Side-chain swaps in a minibinder directed at ribosomal protein uS17

The target was bacterial uS17, an RNA-binding protein of the small ribosomal subunit.

Target sequence: MNENKTERNDRRVFRGVVVSDKMAKTRVIRVERTTRHAAYSKTQRSHEKFHAHDEANESKAGDTVEITSTRPLSSLKRWRISRIIEKAKV

Starting binder, a 93-residue minibinder: DRYERRLTRLEKRVSRMLNEIADAYEAGKMSPSFRRRQKRRIYRAMRDVRAFQREMIRMIRRASGRRRRRYRILKEDADDLEDILRDLLEMLQ

In silico complex, binder last:
């Protein structure tokens, strides 16, 4: 079954800032937020680091990017950069 | 199942290392002693990931059908963990 294109954010989609671009086609992304824990309803800016593939090898440290999971969301979370939302200012 | 739980534990270890090392990297707080300590953590984790990979290779050879496919997925996920660990070593340079 093929879902509609509007289902591209169907699994997990996060926004974050590129922390490291030292490696070819691989980025470390800082994702802030998404922490509506029942006990901490507005609380935290929990920052979590993600390891994401950047096939285009174009994103750089400081860029704001969107990442998506590339596998079913069980215990096997893999991420790729789906687009650069905002380039860092020099 | 037991292999999935083992992989999940390895993933959690690597995730904690990624978060700690990337925090230090962003903050510019990578002292020589921190680098040495994190490199040791990475090498220990790498050893455990490689042991898991070897076990998955054995299971792939012995299995067929859906079970073989499952073991291949677990092995591929371990390969990703190894790649992350190598990238963390690069960030520590």
């Amino acid at each position: 079954m093929n879902e509609n294109k509007t289902e591209r954010n169907d699994r997990r989609v996060f926004r974050g800032v590129v922390v490291s671009d030292k490696m070819a086609k691989t980025r470390v992304i800082r994702v802030e937020r998404t922490t509506r824990h029942a006990a901490y309803s507005k609380t935290q800016r929990s920052h979590e680091k993600f390891h994401a593939h950047d096939e285009a090898n174009e994103s750089k440290a400081g860029d704001t990017v969107e990442i998506t999971s590339t596998r079913p969301l069980s215990s096997l979370k893999r991420w790729r950069i789906s687009r650069i939302i905002e380039k860092a200012k020099v | 199942d037991r292999y999935e739980r083992r992989l999940t534990r390895l993933e959690k270890r690597v995730s904690r290392m990624l978060n700690e090392i990337a925090d230090a990297y962003e903050a510019g707080k990578m002292s020589p002693s921190f680098r040495r300590r994190q490199k040791r953590r990475i090498y220990r984790a790498m050893r455990d990931v490689r042991a898991f990979q070897r076990e998955m290779i054995r299971m792939i050879r012995r299995a067929s059908g859906r079970r073989r496919r499952r073991y291949r997925i677990l092995k591929e996920d371990a390969d990703d963990l190894e790649d992350i660990l190598r990238d963390l070593l690069e960030m520590l340079q």

The site comprised target strands bearing Val19, Ser20, Thr26, Val28, Arg30 and Glu48 to His51, together with loops bearing Lys22, Met23 and Leu73 to Arg78. The binder met this partly hydrophobic, partly basic surface with helices 1 and 3. No binder was made or assayed, and all structures and outcomes were computed. Swaps refer to binder residues, and each variant was built on the current lead, initially the starting design.

D80L with Q93E was predicted to enhance affinity relative to the start. In helix 3, binder Asp80 had formed a salt bridge with target Arg78. Leucine gave up that bridge but still lay against the arginine and also reached target Leu76, a suitable nonpolar partner. Binder residue 93, at the chain's end, only grazed target Lys22 in either form. Binder Glu76 gained a backbone hydrogen bond to target Arg78, and binder Met91 a contact with target Val28. Neither swap could be credited alone, and both were carried forward.

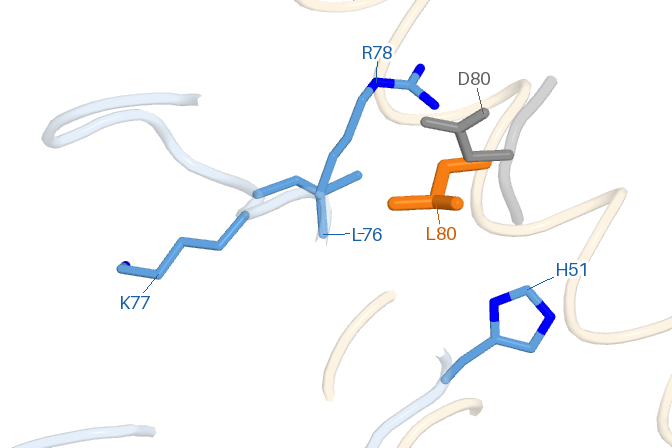
D80L near target Leu76 and Arg78, with the old side chain gray, the new one orange and target residues blue. In every panel, a dashed line is a polar contact in that particular model; only those that persist from model to model count as bonds in the text.

D23A with E76V sharply lowered predicted binding, and no reliable pose emerged. Binder Asp23 in helix 1 had paired with target Lys49, and binder Glu76 in helix 3 with target Arg71. Alanine and valine cannot form salt bridges, so the loss of charge pairing on both helices was a plausible cause.

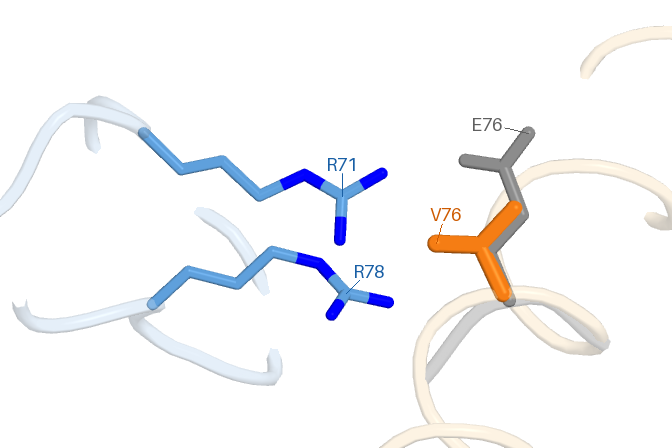
E76V near target Arg71 and Arg78, overlaid on the earlier pose.

When D77L and D87S were modeled, the complex was greatly destabilized. Binder residue 77 exchanged a salt bridge with target Arg71 for packing on target Leu73, while staying against target Leu76. Binder Ser87 kept the hydrogen bond to target His51 but lost the aspartate's packing on target Met23, Thr26 and His51. Backbone hydrogen bonds from binder Glu76 and Glu90 also disappeared. The added nonpolar contact apparently could not offset these losses along helix 3.

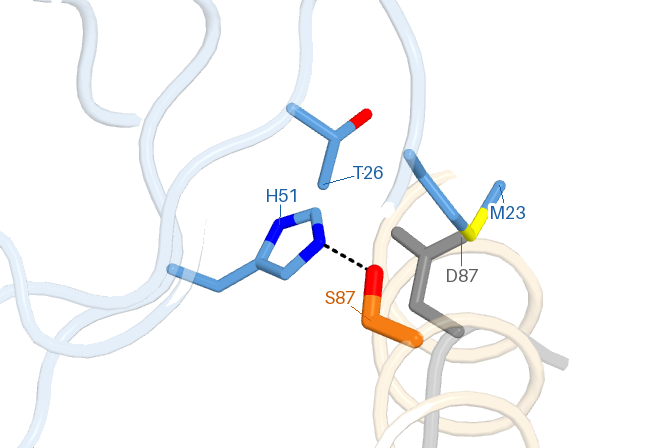
D87S beside target Met23, Thr26 and His51.

E11D with I84F had a strongly negative computed effect on target engagement, leaving the binder's placement uncertain. Binder Glu11 in helix 1 had rested on target Ser75 and Leu76, and binder Ile84 in helix 3 on target His51. One swap shortened an acid and the other introduced a bulky ring, and this variant could not separate their effects.

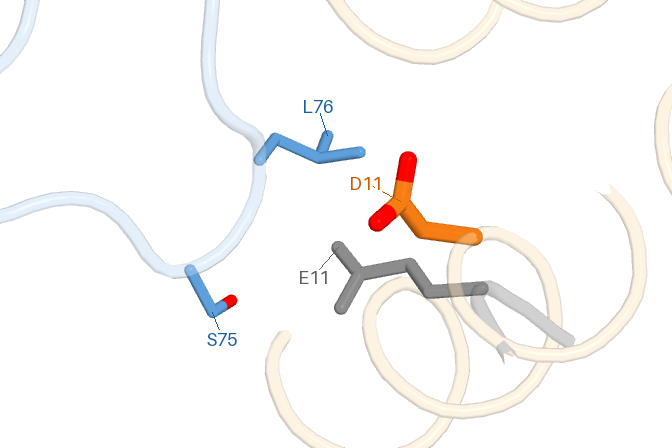
E11D beside target Ser75 and Leu76.

Next to the current lead, the E26L and D87P variant was predicted to bind far worse, with no dependable docking. Binder Glu26 in helix 1 had bridged target Arg30 and Lys49 while packing on target Val19, and leucine could offer only the packing. Proline at binder position 87 removed the side chain that hydrogen-bonded to target His51 and probably distorted helix 3.

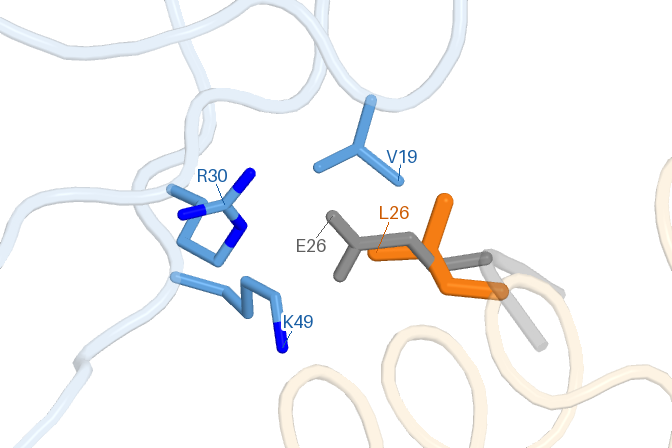
E26L near target Val19, Arg30 and Lys49, overlaid on the earlier pose.

L74T with E90D was predicted to reduce affinity severely, and the complex could not be modeled with confidence. Binder Leu74 had made no consistent target contact, so threonine, which suits helices less well, may have acted through the fold. Binder Glu90 had packed on target Met23 and made a backbone hydrogen bond to target Lys22. Aspartate kept the charge with less reach, but the contacts offered no clear explanation.

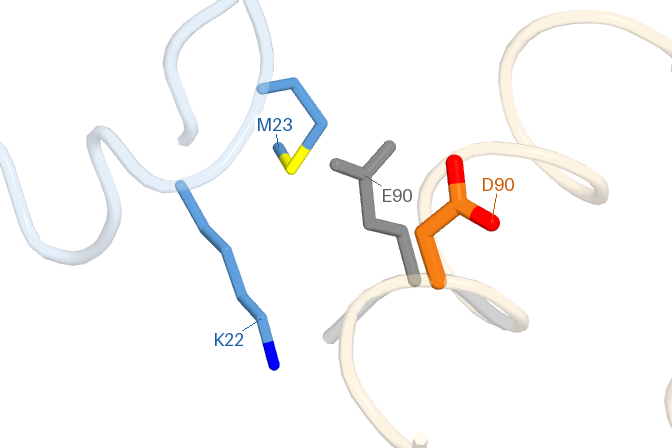
E90D near target Lys22 and Met23, overlaid on the earlier pose.

E26W with E76D greatly lowered predicted binding and gave no trustworthy pose. Tryptophan placed a large neutral ring where binder Glu26 had paired with target Arg30 and Lys49. Binder Asp76 remained acidic but may have been too short to reach target Arg71 as the glutamate had.

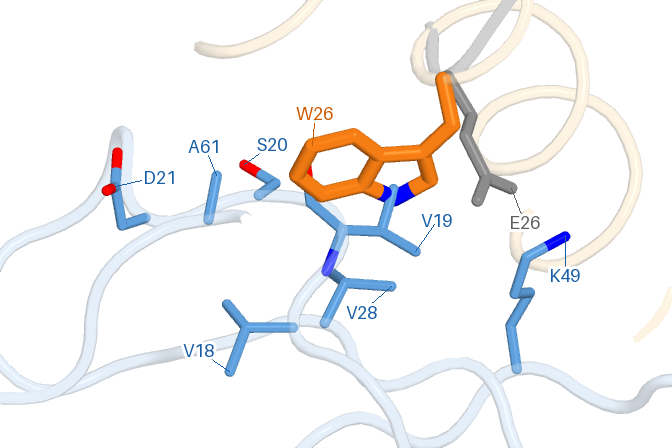
E26W near target Val19, Val28 and Lys49, overlaid on the earlier pose.

Modeling L18P with N19D left the complex heavily destabilized and its geometry unresolved. In helix 1, binder Leu18 had covered target Val28, Lys49 and Phe50, while binder Asn19 hydrogen-bonded to the backbone of target Lys49. Proline probably disrupted both helix and packing, and aspartate lacks the amide group with which asparagine donates hydrogen bonds.

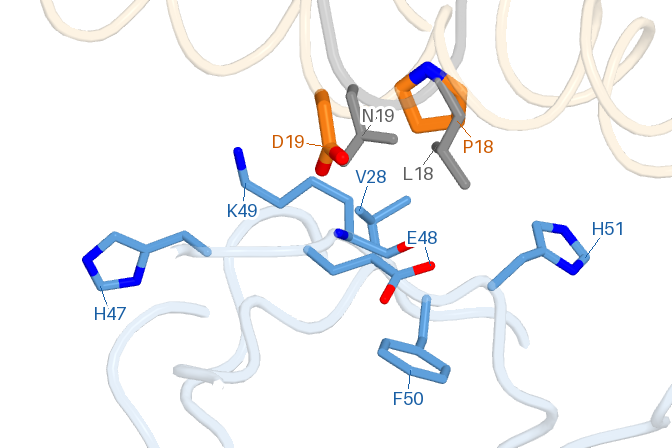
L18P and N19D near target Val28, Lys49 and Phe50, overlaid on the earlier pose.

L80D with L81N left computed target engagement comparable to that of the current lead. Binder Asp80 recovered its salt bridge with target Arg78 and lost the contact with target Leu76. Binder Leu81 had only brushed that leucine, and asparagine made no lasting contact. Charge pairing and nonpolar packing thus seemed roughly interchangeable at position 80. Neither swap was kept.

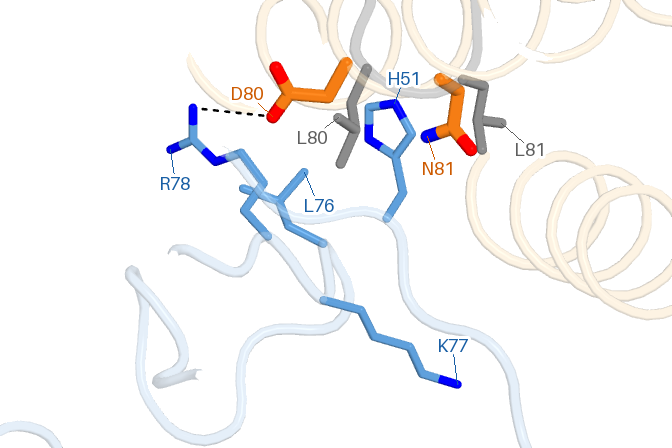
L80D and L81N near target Leu76 and Arg78.

The N19Q and L81F variant was predicted to bind about as well as the current lead. Binder Gln19, a longer amide, preserved both the packing on target Lys49 and the hydrogen bond to its backbone. Binder Phe81 settled against target Leu76, and binder Asp87 gained a hydrogen bond to target Thr26. These additions brought no evident benefit, and the lead was unchanged.

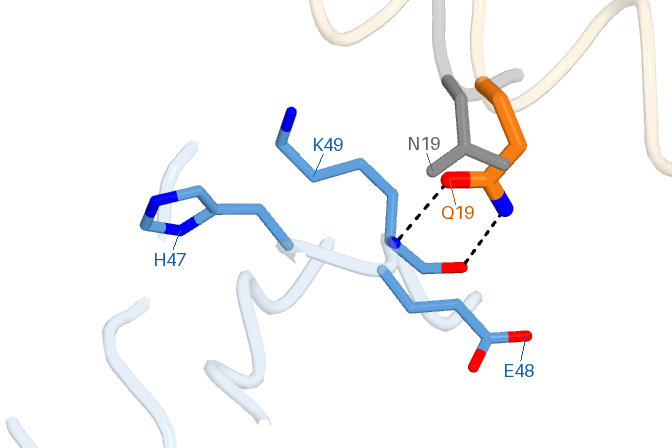
N19Q beside target His47, Glu48 and Lys49.

E26M with D87R was predicted to reduce affinity drastically, and no credible pose was found. Methionine could not replace the salt bridges from binder Glu26 to target Arg30 and Lys49. Arginine at binder position 87 put a long, positive side chain where a short acid had fitted among target Met23, Thr26 and His51. Both swaps made the binder more positive against a basic surface.

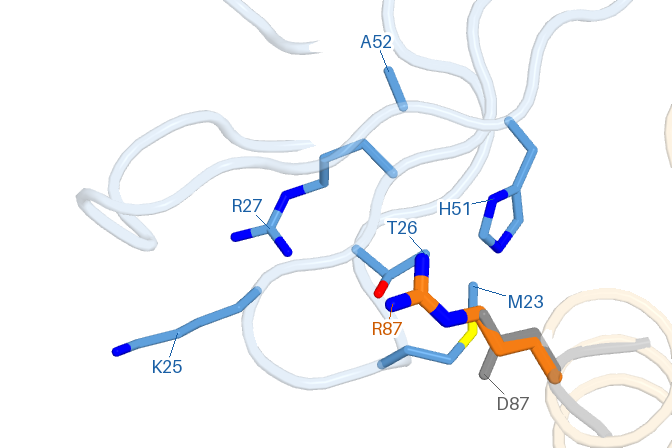
D87R near target Met23, Thr26 and His51, overlaid on the earlier pose.

L18T with E90F lowered predicted binding steeply, leaving no well-defined complex. Threonine is smaller and more polar than binder Leu18 and probably covered target Val28 and Phe50 poorly. Phenylalanine replaced the flexible binder Glu90 with a rigid ring beside target Lys22 and Met23. Either change could have been responsible.

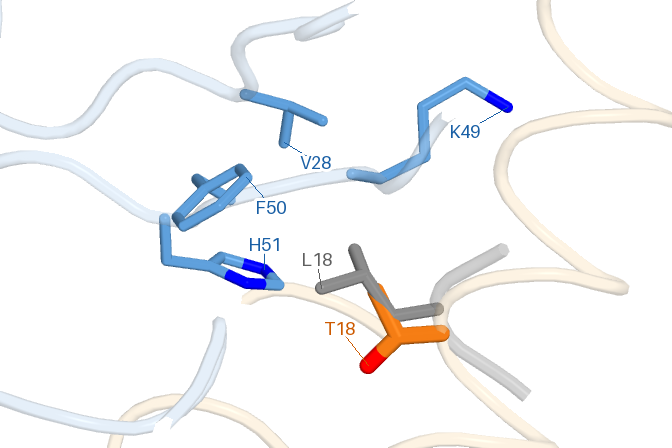
L18T beside target Val28, Lys49, Phe50 and His51.

When N19E and E26W were modeled, the complex was strongly destabilized and its arrangement was uncertain. Both swaps affected contacts with target Lys49. Binder Glu19 lacked the amide that had presumably donated a hydrogen bond to that residue's backbone, and binder Trp26 could form no salt bridge with it or with target Arg30.

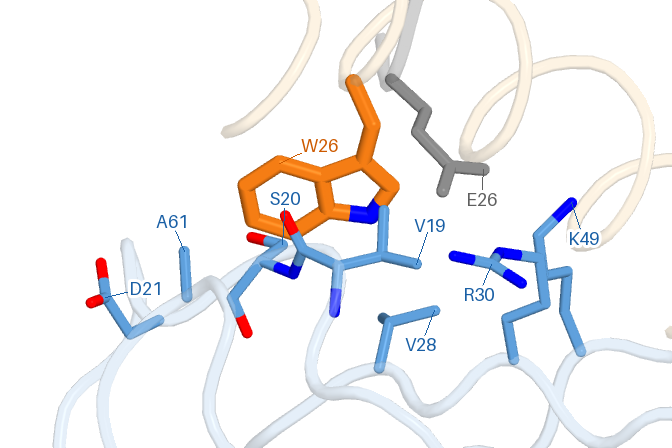
E26W near target Val19, Arg30 and Lys49, overlaid on the earlier pose.

E11D with D83E improved computed target engagement. Binder Asp11 stayed on target Leu76 but left target Ser75. In helix 3, binder Asp83 had made no stable contact, whereas the longer glutamate reached target His51. Nearby, binder Leu7 met target Leu76, binder Ile73 packed on target Ser74, and binder Asp77 hydrogen-bonded to that serine, although binder Leu80 lost target Leu76. Both swaps entered the current lead. That E11D was tolerated here pointed to I84F as the likelier cause of the earlier decline.

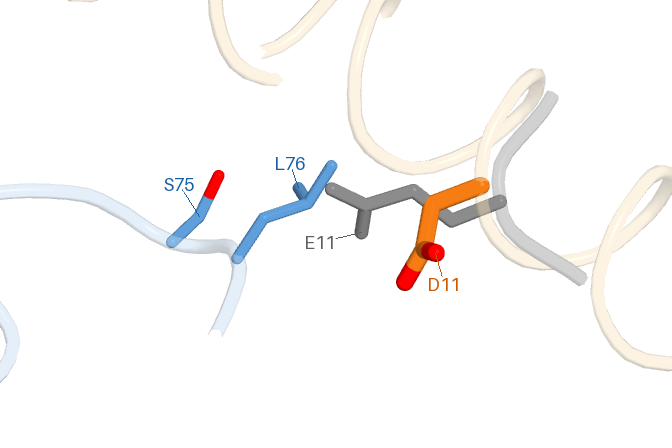
E11D next to target Ser75 and Leu76.

Next to the current lead, the I73L and D77V variant was predicted to bind much worse. Binder residue 73 moved from target Ser74 to target Pro72 and Leu73. Binder Val77 packed on target Pro72, Leu73 and Leu76 but could not keep the aspartate's hydrogen bond to target Ser74. Binder Leu81 also lost target Leu76. As with D77L, nonpolar packing seemed a poor substitute for a polar contact at this loop.

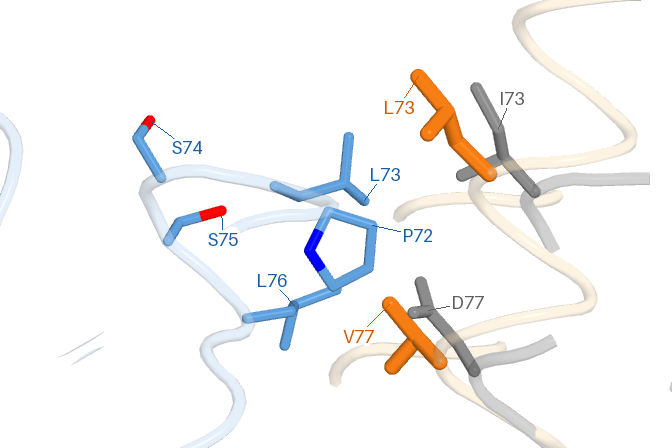
D77V and I73L along the target loop from Pro72 to Leu76.

I84Y with E90Q was predicted to reduce affinity greatly. Binder Tyr84 packed on target Thr26 and hydrogen-bonded to the backbone of target His51, on which the isoleucine had rested. Binder Gln90 lost target Lys22 and Met23, merely skimming target Ala24. The binder shifted, carrying its Leu18 away from target Val28, Lys49 and Phe50 toward target Met23 and His51. Together with I84F, this suggested that an aromatic ring at position 84 did not fit the original pose.

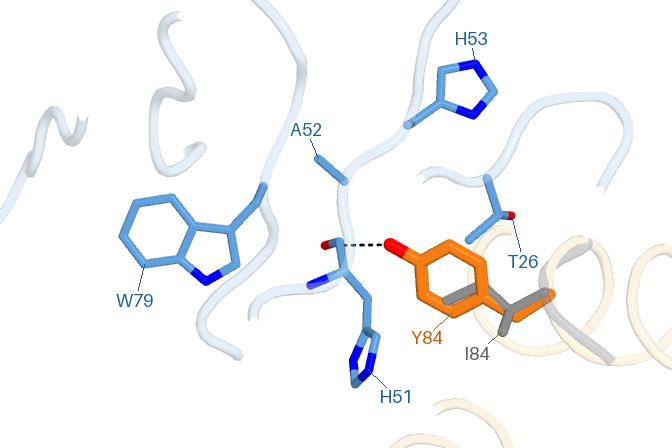
I84Y near target Thr26 and His51, with the previous binder overlaid on the new pose.

L18F with N19Q raised predicted binding. Binder Phe18 kept the leucine's contacts with target Val28, Lys49 and Phe50 and extended to target His51, while binder Gln19 preserved the hydrogen bond to the backbone of target Lys49. Binder Asp87 gained a hydrogen bond to target Thr26, and binder Glu76 lost its backbone bond to target Arg78. Because N19Q had appeared in a neutral variant, broader coverage by the ring was the likelier source of the gain, though it was not tested alone. Both swaps were carried forward.

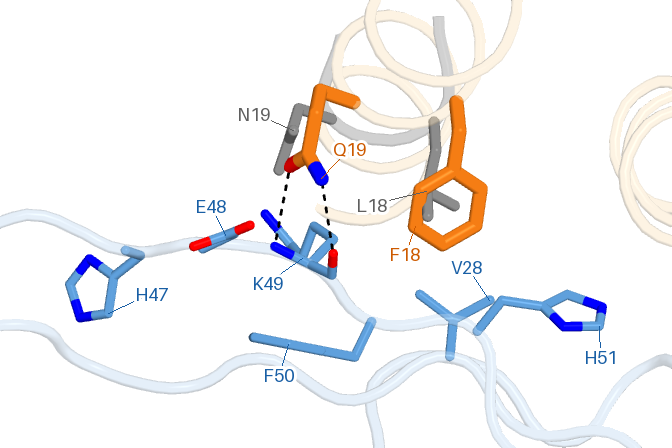
L18F and N19Q beside target Val28, Lys49, Phe50 and His51.

When Y25V and M91T were modeled, the complex was destabilized. Binder Tyr25 in helix 1 had rested on target Ser20, and binder Met91 in helix 3 on target Met23 and Val28. The binder adopted a different pose, with its Val25 against target Lys22 and Met23. Binder Thr91 kept target Met23 and hydrogen-bonded to the backbone of target Ala24, but lost target Val28. The smaller side chains may have been unable to hold the original placement.

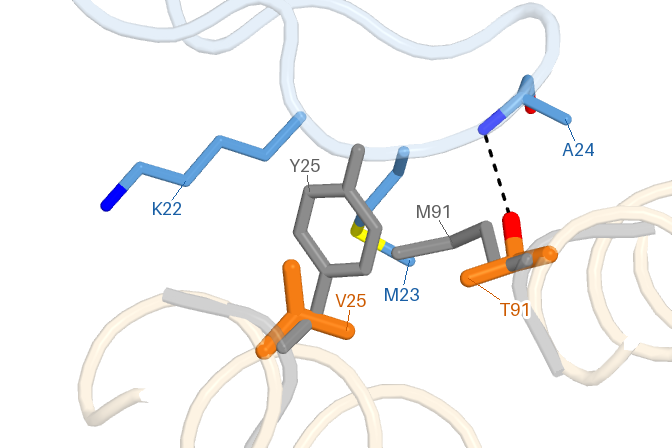
M91T and Y25V near target Lys22, Met23 and Ala24, with the previous binder overlaid on the new pose.

L80N with E90K left computed target engagement essentially unchanged. Binder Asn80 still packed on target Arg78 and added a hydrogen bond to it. Despite its reversed charge, binder Lys90 kept the backbone hydrogen bond to target Lys22 and the packing on target Met23, suggesting that an acid was not required there. Binder Asp87 lost contact with target Thr26. Neither swap was retained.

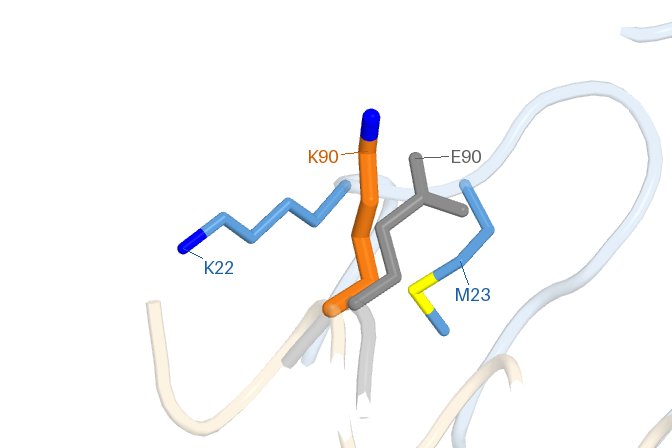
E90K beside target Lys22 and Met23.

The best design overall carried E11D, L18F, N19Q, D80L, D83E and Q93E. It was predicted to bind far better than the start, with a confidently modeled interface in which binder Glu83 also formed a salt bridge with target Arg78.

Final sequence: DRYERRLTRLDKRVSRMFQEIADAYEAGKMSPSFRRRQKRRIYRAMRDVRAFQREMIRMIRRASGRRRRRYRILKEDADLLEEILRDLLEMLE

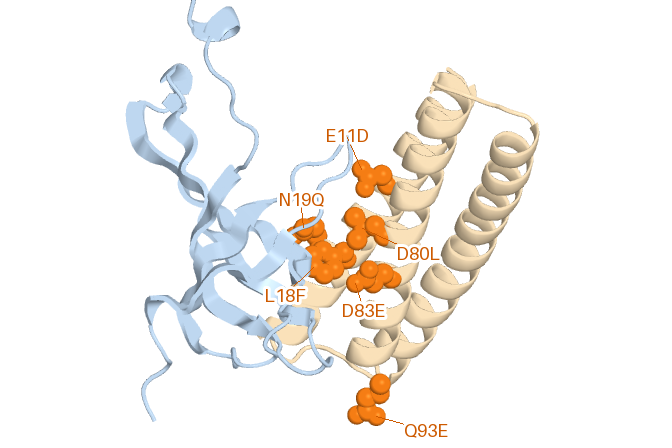
The final complex, with the target pale blue, the binder pale orange and side chains that differ from the start shown as orange spheres.

Because swaps came in pairs, the preferences of single positions remained inferences. On binder helix 1, the predictions favored a large hydrophobic residue at 18, best phenylalanine, over target Val28 and Phe50. They also favored an amide at 19 for the backbone of target Lys49, aspartate at 23 for its side chain, and glutamate at 26 to bridge target Arg30 and Lys49. On helix 3, they favored aspartate at 77 by target Ser74, and glutamate at 83, isoleucine at 84 and aspartate at 87 around target His51. Binder Tyr25 and Met91 were best left large, against target Ser20 and Val28 respectively. Binder positions 80 and 81 accepted polar or nonpolar residues, and 90 accepted glutamate or lysine. The predictions disfavored replacing the acids at binder positions 23, 26, 77 and 87, altering binder Glu76, placing an aromatic ring at 84, shrinking residue 18, and putting proline in either contact helix.